A lone methionine, set among serines, basic residues and aliphatic side chains, marked the helical surface of small ribosomal subunit protein bS20 from Bdellovibrionales against which a 121-residue nanobody was designed. Nothing was measured at the bench: every structure and every effect on binding described here was a computational prediction.

The target sequence was: MANHKSAAKRARQSIRKTAVNNARKSTVKTAEKKLVKAIEAKDLKALPELLKNFSSQVMKAAKTGVIKKETASRKISRLSTRASATK

The starting nanobody sequence was: QWQLVESGGGLVQAGGSLRLSCTASGFTFSKYNMGWYRQTAGNEREWVALIYTLGVTKYADSVKGRFTISRDNAKNTVYLQMNSLKPEDTAVYYCTAAYYDLNTGKDIRYWGQGTPVTVSS

The two are predicted to dock like this:
């Protein structure tokens, strides 16, 4: 009885954690696309806020292990450089 | 040759304040994202505060509202104002500079030597 209920609880928790991780990946991807689009369109007014949002989502994903910390640092550094070089 | 020179560390009582400085040379400071990490013995280096070239700042949850990062591009210097210090803020603080070189496609990251901060209870 307890082992069956504990297994069902673990299964429900695993489904919820997978859904949360997928949402975090999608949120990072959406923020990245918005920032890249603004860079390509040279939308200078939008760049600081889009970079802020992108870096926030990437750092959150790194904190929870959805992406590696080194990958997060590199993503932010690369897009920050591209955004600041946009004229 | 590039340099990052930290200063301002030391011993302070809990509730006190310190201002860390990091002065850069040998690279174009205004193009680099700057930040502070810290490390205690036996632990991984952890992120504290970042300031990007567009002026965007981010803080670790444990320091929000107490620490402020700023930069002065004319002085090639990044600062960390640390207020309301707690014993758990005791660490070696490292300045870091990061840049993605668009011409070569290389990620560049520099680290300072570190400045120790001790917060006594």

Residues were numbered sequentially along each chain, without an antibody numbering scheme. In the starting complex, the nanobody framework placed Trp47 against that methionine, target Met59, and paired Asp61 with target Lys63. In CDR1, Asn33 formed a hydrogen bond to target Ser80. CDR2 lay across a patch that included target Leu47, Pro48, Leu51, Ile76 and Ala83, while CDR3 met the polar, basic stretch from target Ser73 to Thr81. Each variant introduced one substitution into the best design so far, termed the parent sequence, and was compared with it.

## Variant 1: Y99L

Predicted binding to the target was essentially unchanged after Y99L. The original CDR3 tyrosine only grazed target Ser77 and Thr81, as did leucine, suggesting that the aromatic ring contributed little. Elsewhere, binder Tyr52 exchanged contact with target Ser55 for Ser80, and binder Val56 lost target Pro48. The substitution was not retained.

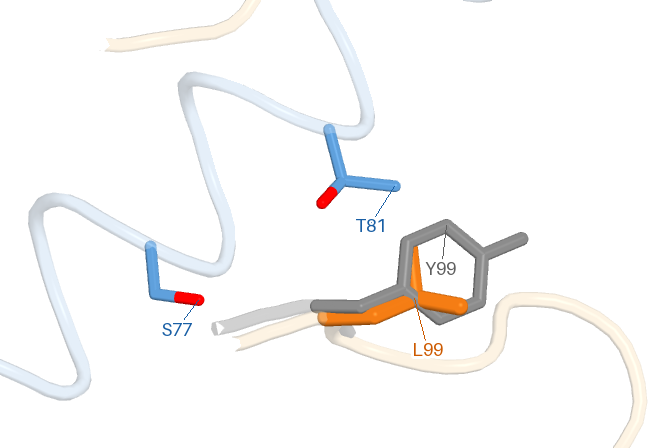
Y99L beside target Ser77 and Thr81, with the old side chain in gray, the new one in orange and target residues in blue. These views use one predicted model apiece and draw its polar contacts as dashes; the text goes by what most predictions agree on, which may be fewer bonds.

## Variant 2: Y99N

Carrying Y99N, the modelled complex appeared about as stable as that of the parent sequence. Asparagine formed a hydrogen bond to target Thr81 and a backbone hydrogen bond with Ser77, and binder Tyr52 gained one to target Ser55. Such bonds may do little more than replace those made with water. Tyr99 was kept.

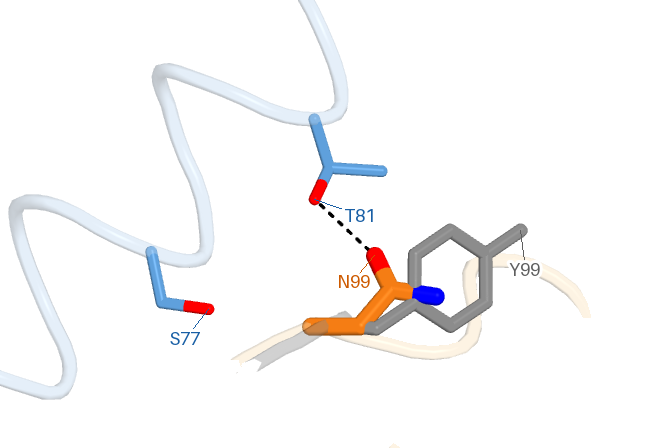
Y99N with target Ser77 and Thr81.

## Variant 3: L54H

The L54H variant was predicted to associate less readily than the parent sequence and was discarded. In CDR2, Leu54 had nestled against target Leu47, Leu51, Ala83 and Ser84. A polar imidazole probably suited this largely hydrophobic patch poorly, although the variant could not be placed reliably enough to examine its contacts.

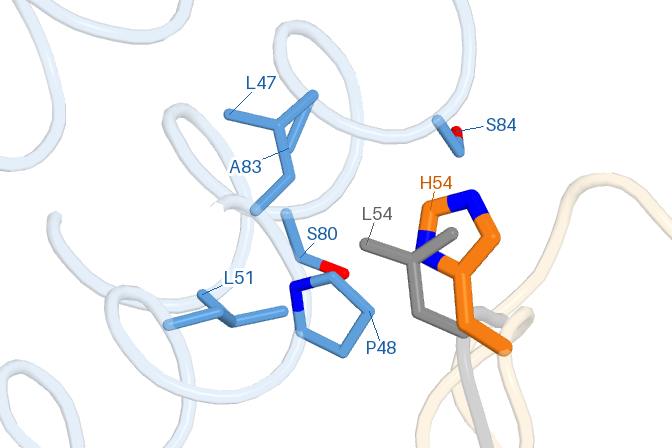
L54H overlaid on the parent pose, with target Leu47, Pro48, Leu51, Ser80, Ala83 and Ser84.

## Variant 4: V56D

With V56D, the nanobody was computed to bind more weakly than the parent sequence. The CDR2 valine had rested on target Pro48 and Lys52. Although aspartate could in principle pair with the lysine, no dependable binding geometry emerged. Losing nonpolar contact and desolvating a carboxylate were plausible costs, and valine stayed.

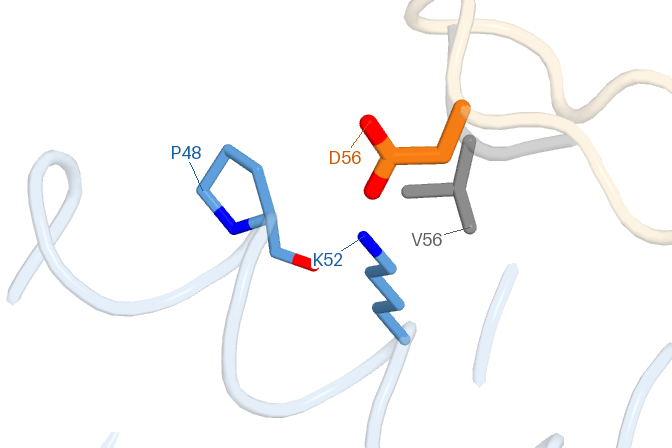
V56D overlaid on the parent pose, with target Pro48 and Lys52.

## Variant 5: Y99K

After Y99K, predicted binding remained about the same. Lysine, like tyrosine, made only glancing contact with target Ser77 and Thr81. Aromatic, aliphatic, amide and cationic side chains had now performed similarly here, as would fit a peripheral position. The starting design remained the parent sequence.

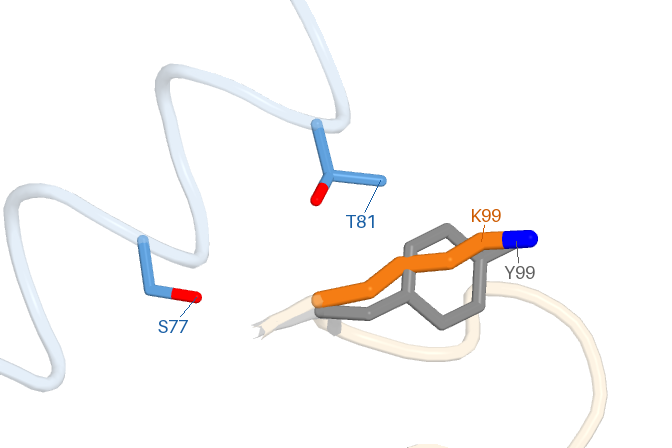
Y99K with target Ser77 and Thr81.

## Variant 6: Y52H

The complex carrying Y52H was predicted to be less stable than that of the parent sequence. Tyr52 of CDR2 had spanned target Leu51, Ser55 and Ile76, a surface that the smaller, more polar histidine may have covered less well. The variant's placement was too uncertain to confirm this, and tyrosine was retained.

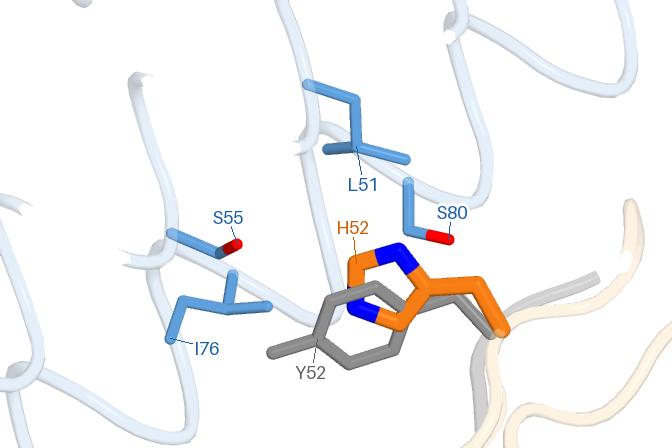
Y52H overlaid on the parent pose, with target Leu51, Ser55, Ile76 and Ser80.

## Variant 7: K58L

The K58L variant was expected to associate more readily than the parent sequence. The CDR2 lysine had contacted target Ser56, whereas leucine lay against both Ser55 and Ser56. Binder Tyr52 gained a hydrogen bond to target Ser55 and contact with Ser80, although binder Leu54 lost target Leu47 and Leu51. Better local packing and the removal of a positive charge facing a basic protein may both have helped. K58L was carried forward.

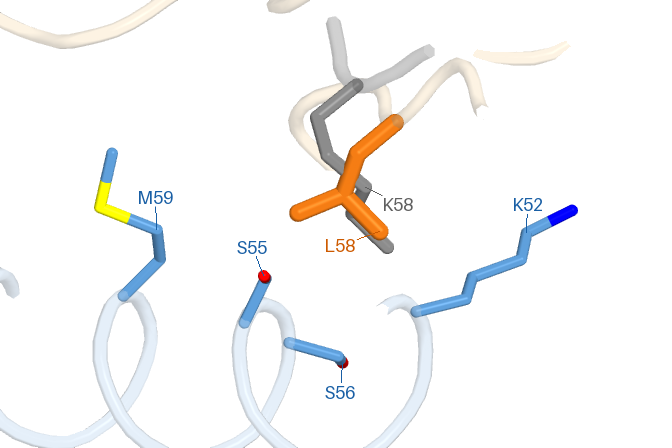
K58L with target Lys52, Ser55, Ser56 and Met59.

## Variant 8: K106R

The K106R nanobody was computed to bind about as strongly as the new parent sequence. Neither lysine nor arginine at this CDR3 position made a persistent contact with the target, and the charge was conserved. The substitution was not adopted.

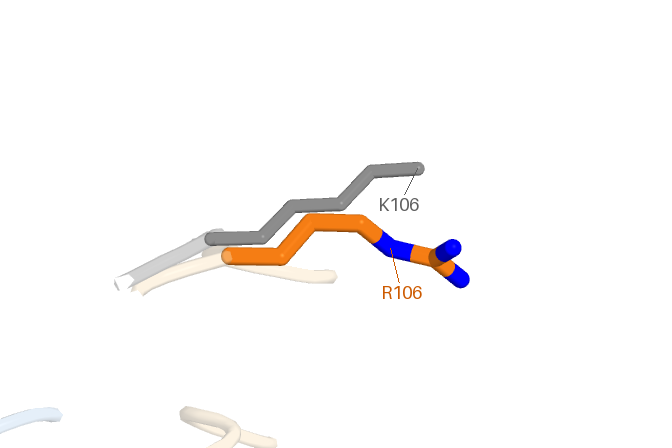
K106R, with no target residue near enough to be drawn.

## Variant 9: T53L

Predicted binding after T53L was greatly improved. The CDR2 threonine, initially hydrogen-bonded to target Ser84, only brushed it in the parent complex. Leucine packed against Ser84 and formed a backbone hydrogen bond with target Ser80. Binder Asn33 also gained a hydrogen bond to target Ser77, and binder Leu54 engaged target Leu47 and Pro48, while binder Tyr52 lost its contact with target Leu51 and its hydrogen bond to Ser55. These scattered changes suggested that the larger side chain helped the whole loop settle. T53L joined K58L in the parent sequence.

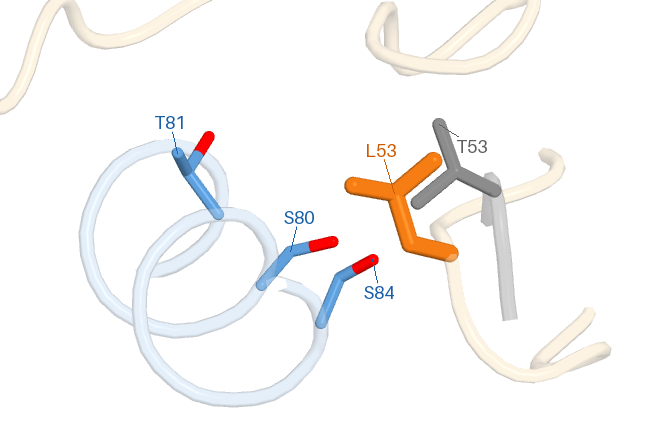
T53L with target Ser80, Thr81 and Ser84.

## Variant 10: V56A

Carrying V56A, the modelled complex appeared far less stable than that of the parent sequence. Valine by now contacted target Pro48, Leu51 and Lys52, of which alanine reached only Lys52. Binder Leu54 picked up target Leu51, but the hydrogen bond from binder Asn33 to target Ser77 disappeared, as did a backbone hydrogen bond between binder Thr57 and target Lys52. Valine, which was kept, therefore seemed to support contacts beyond its own.

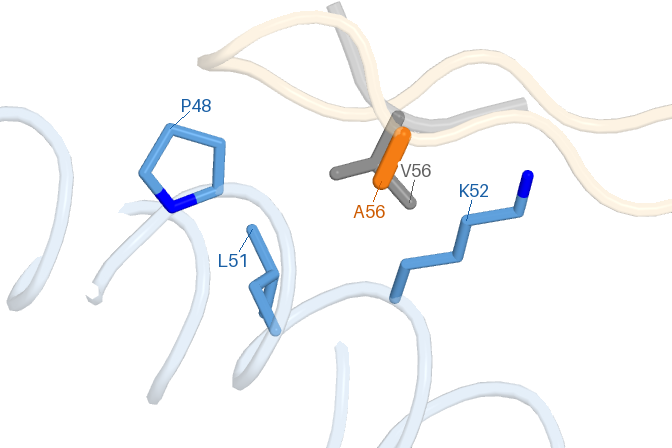
V56A with target Pro48, Leu51 and Lys52.

## Variant 11: D107W

The D107W variant was predicted to associate about as readily as the parent sequence. The CDR3 aspartate had touched target Arg74 and formed a salt bridge with Arg78; tryptophan instead spread over Ser73, Arg74 and Ser77. Binder Leu58 and Tyr100 gained contacts, while binder Tyr52 and Leu54 lost some and the salt bridge from binder Asp61 to target Lys63 broke. Added packing apparently offset lost charge pairing, and the parent sequence stood.

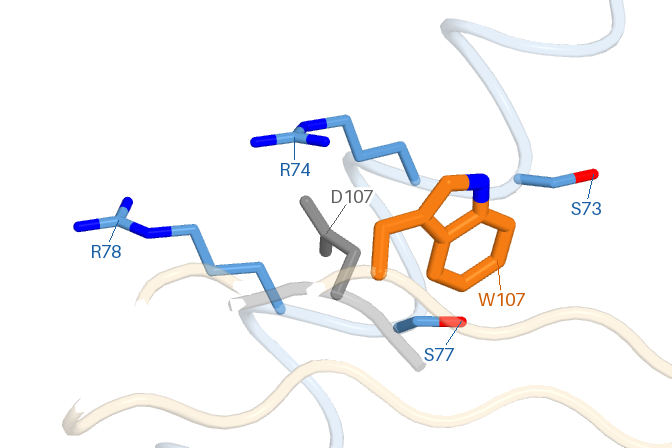
D107W with target Ser73, Arg74, Ser77 and Arg78.

## Variant 12: R109T

With R109T, the nanobody was computed to bind more weakly than the parent sequence. The CDR3 arginine had formed a hydrogen bond to target Ser73, whereas threonine made no lasting contact, probably because it was too short. Binder Leu54 also lost target Pro48. Arginine was retained.

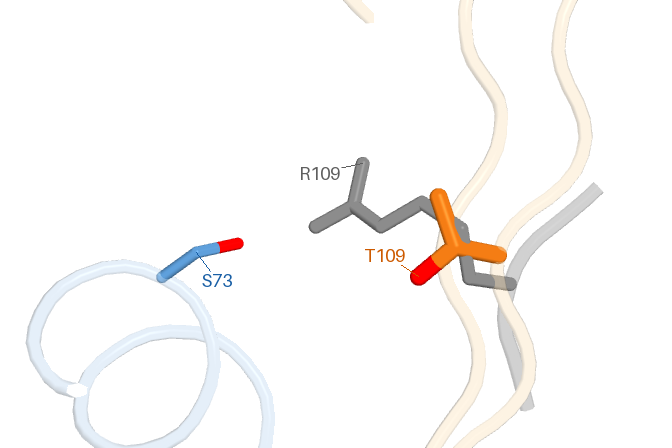
R109T with target Ser73.

## Variant 13: V56I

Predicted binding fell sharply after V56I, which was rejected. Isoleucine preserved valine's contacts with target Pro48, Leu51 and Lys52, yet binder Asn33 and Thr57 lost their respective hydrogen bonds to target Ser77 and Lys52, just as with alanine. Similar damage from a smaller and a larger side chain suggested that this position set the spacing between CDR2 and the target.

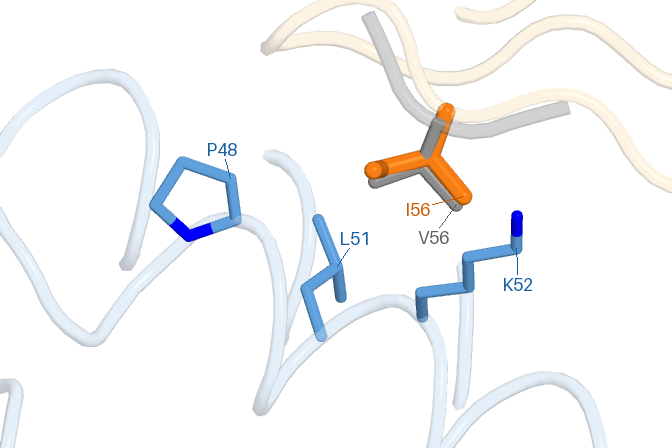
V56I with target Pro48, Leu51 and Lys52.

## Variant 14: Y100L

The complex carrying Y100L was modelled as less stable than that of the parent sequence. The CDR3 tyrosine had lain against target Arg78, and leucine touched both Ser77 and Arg78. Binder Leu102 also gained contact with that arginine, but binder Asp107 switched its salt bridge from target Arg78 to Arg74, and binder Thr57 lost its backbone bond to target Lys52. An aromatic ring may have held Arg78 better, perhaps through a cation–π interaction. Tyrosine stayed.

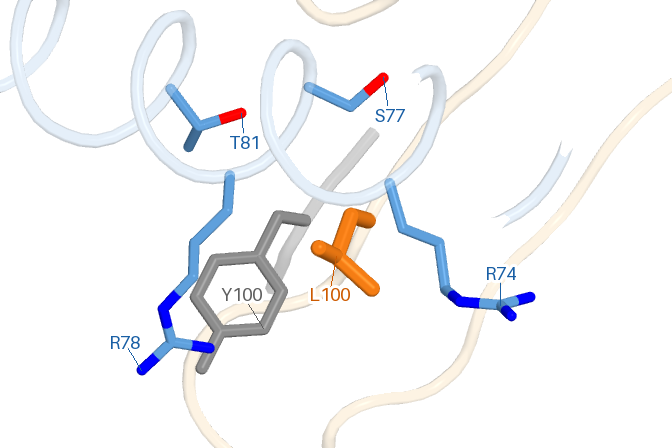
Y100L with target Arg74, Ser77, Arg78 and Thr81.

## Variant 15: L58V

The L58V variant was expected to associate less readily than the parent sequence and was set aside. Valine kept leucine's contact with target Ser55 but exchanged Ser56 for Met59. The contacts alone did not explain the decline, since methionine would ordinarily be a suitable partner for valine.

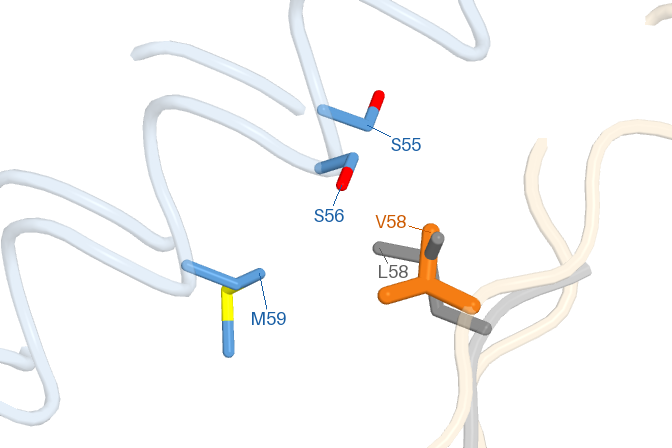
L58V with target Ser55, Ser56 and Met59.

## Variant 16: L54M

The L54M nanobody was computed to bind far more weakly than the parent sequence. Methionine retained leucine's contacts with target Leu47, Pro48, Ala83 and Ser84 and added Leu51. However, binder Tyr52 lost target Ser80, and the hydrogen bonds from binder Asn33 to target Ser77 and binder Thr57 to target Lys52 vanished. The longer side chain may have gained its contact by displacing the loop. Leucine was kept.

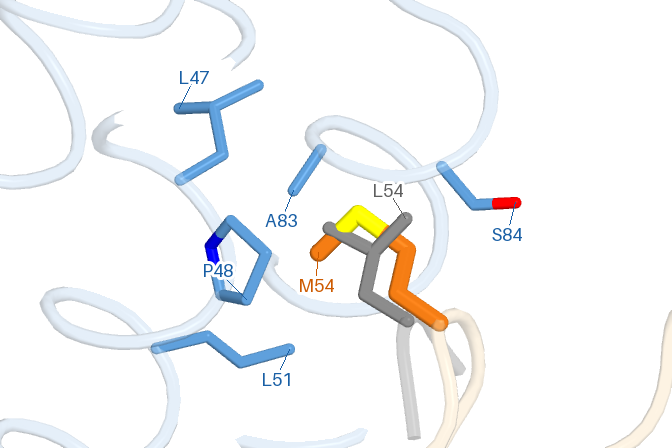
L54M with target Leu47, Pro48, Leu51, Ala83 and Ser84.

## Variant 17: Y100R

Predicted binding was greatly reduced after Y100R. Where tyrosine had rested on target Arg78, arginine contacted Ser77 and Arg78 but brought its positive charge close to Arg74 and Arg78. The salt bridges from binder Asp107 to target Arg78 and binder Asp61 to target Lys63 were lost, along with the backbone bond of binder Thr57. Repulsion probably compounded the loss of the ring, which would explain a larger penalty than with leucine. The substitution was rejected.

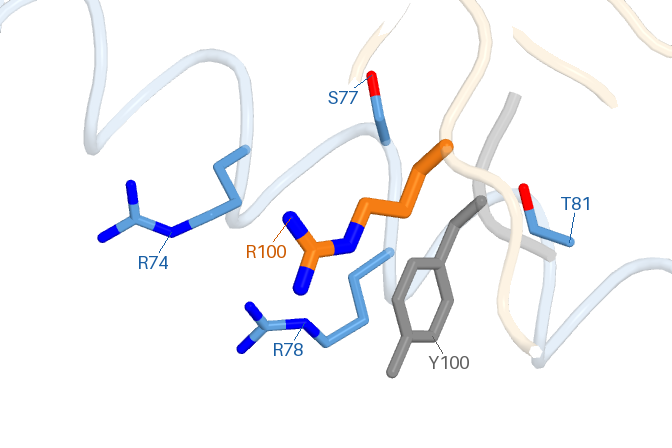
Y100R with target Arg74, Ser77, Arg78 and Thr81.

## The final design and the preferences of the site

The best design combined T53L and K58L and was predicted to bind far better than the starting nanobody, with a confidently modelled interface.

Its sequence was: QWQLVESGGGLVQAGGSLRLSCTASGFTFSKYNMGWYRQTAGNEREWVALIYLLGVTLYADSVKGRFTISRDNAKNTVYLQMNSLKPEDTAVYYCTAAYYDLNTGKDIRYWGQGTPVTVSS

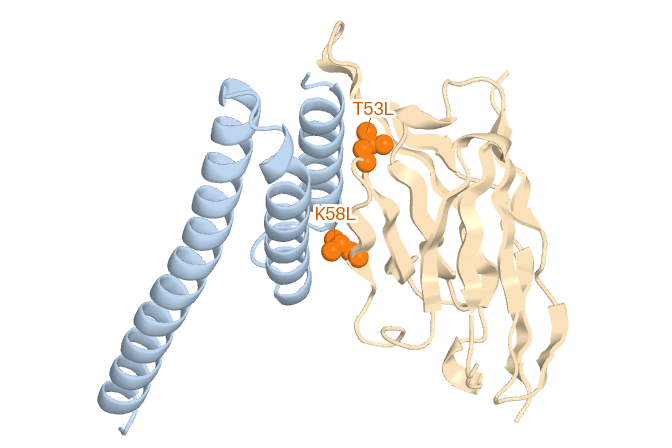
The whole final complex, with the target in pale blue, the binder in pale orange and the T53L and K58L side chains as orange spheres.

The predictions favored a closely fitted, largely hydrophobic CDR2. Binder Leu53 against target Ser84 and binder Leu58 against target Ser55 and Ser56 supplied the gains, and valine was an inferior replacement at position 58. Binder position 52 favored tyrosine over histidine beside target Ser55, Ile76 and Ser80. The patch around target Leu47, Pro48 and Leu51 favored leucine at binder position 54 and valine at 56, where even conservative substitutions were very costly.

Around this core, the predictions favored an aromatic residue at binder position 100 against target Arg78, and a long hydrogen-bond donor at 109 to reach target Ser73. Binder position 107 accepted either aspartate or tryptophan, while 99 and 106 were indifferent to the substitutions tried. Binder Asn33, Trp47, Thr57, Asp61 and Leu102 completed the interface but were never varied, so their preferences remained unknown.

The models argued against polar or charged residues on the hydrophobic patch, positive charge at binder position 100, and changes of size or shape at 54 and 56. They favored added hydrophobic contact in CDR2 where it left the surrounding fit intact, including the hydrogen bonds to target Lys52 and Ser77.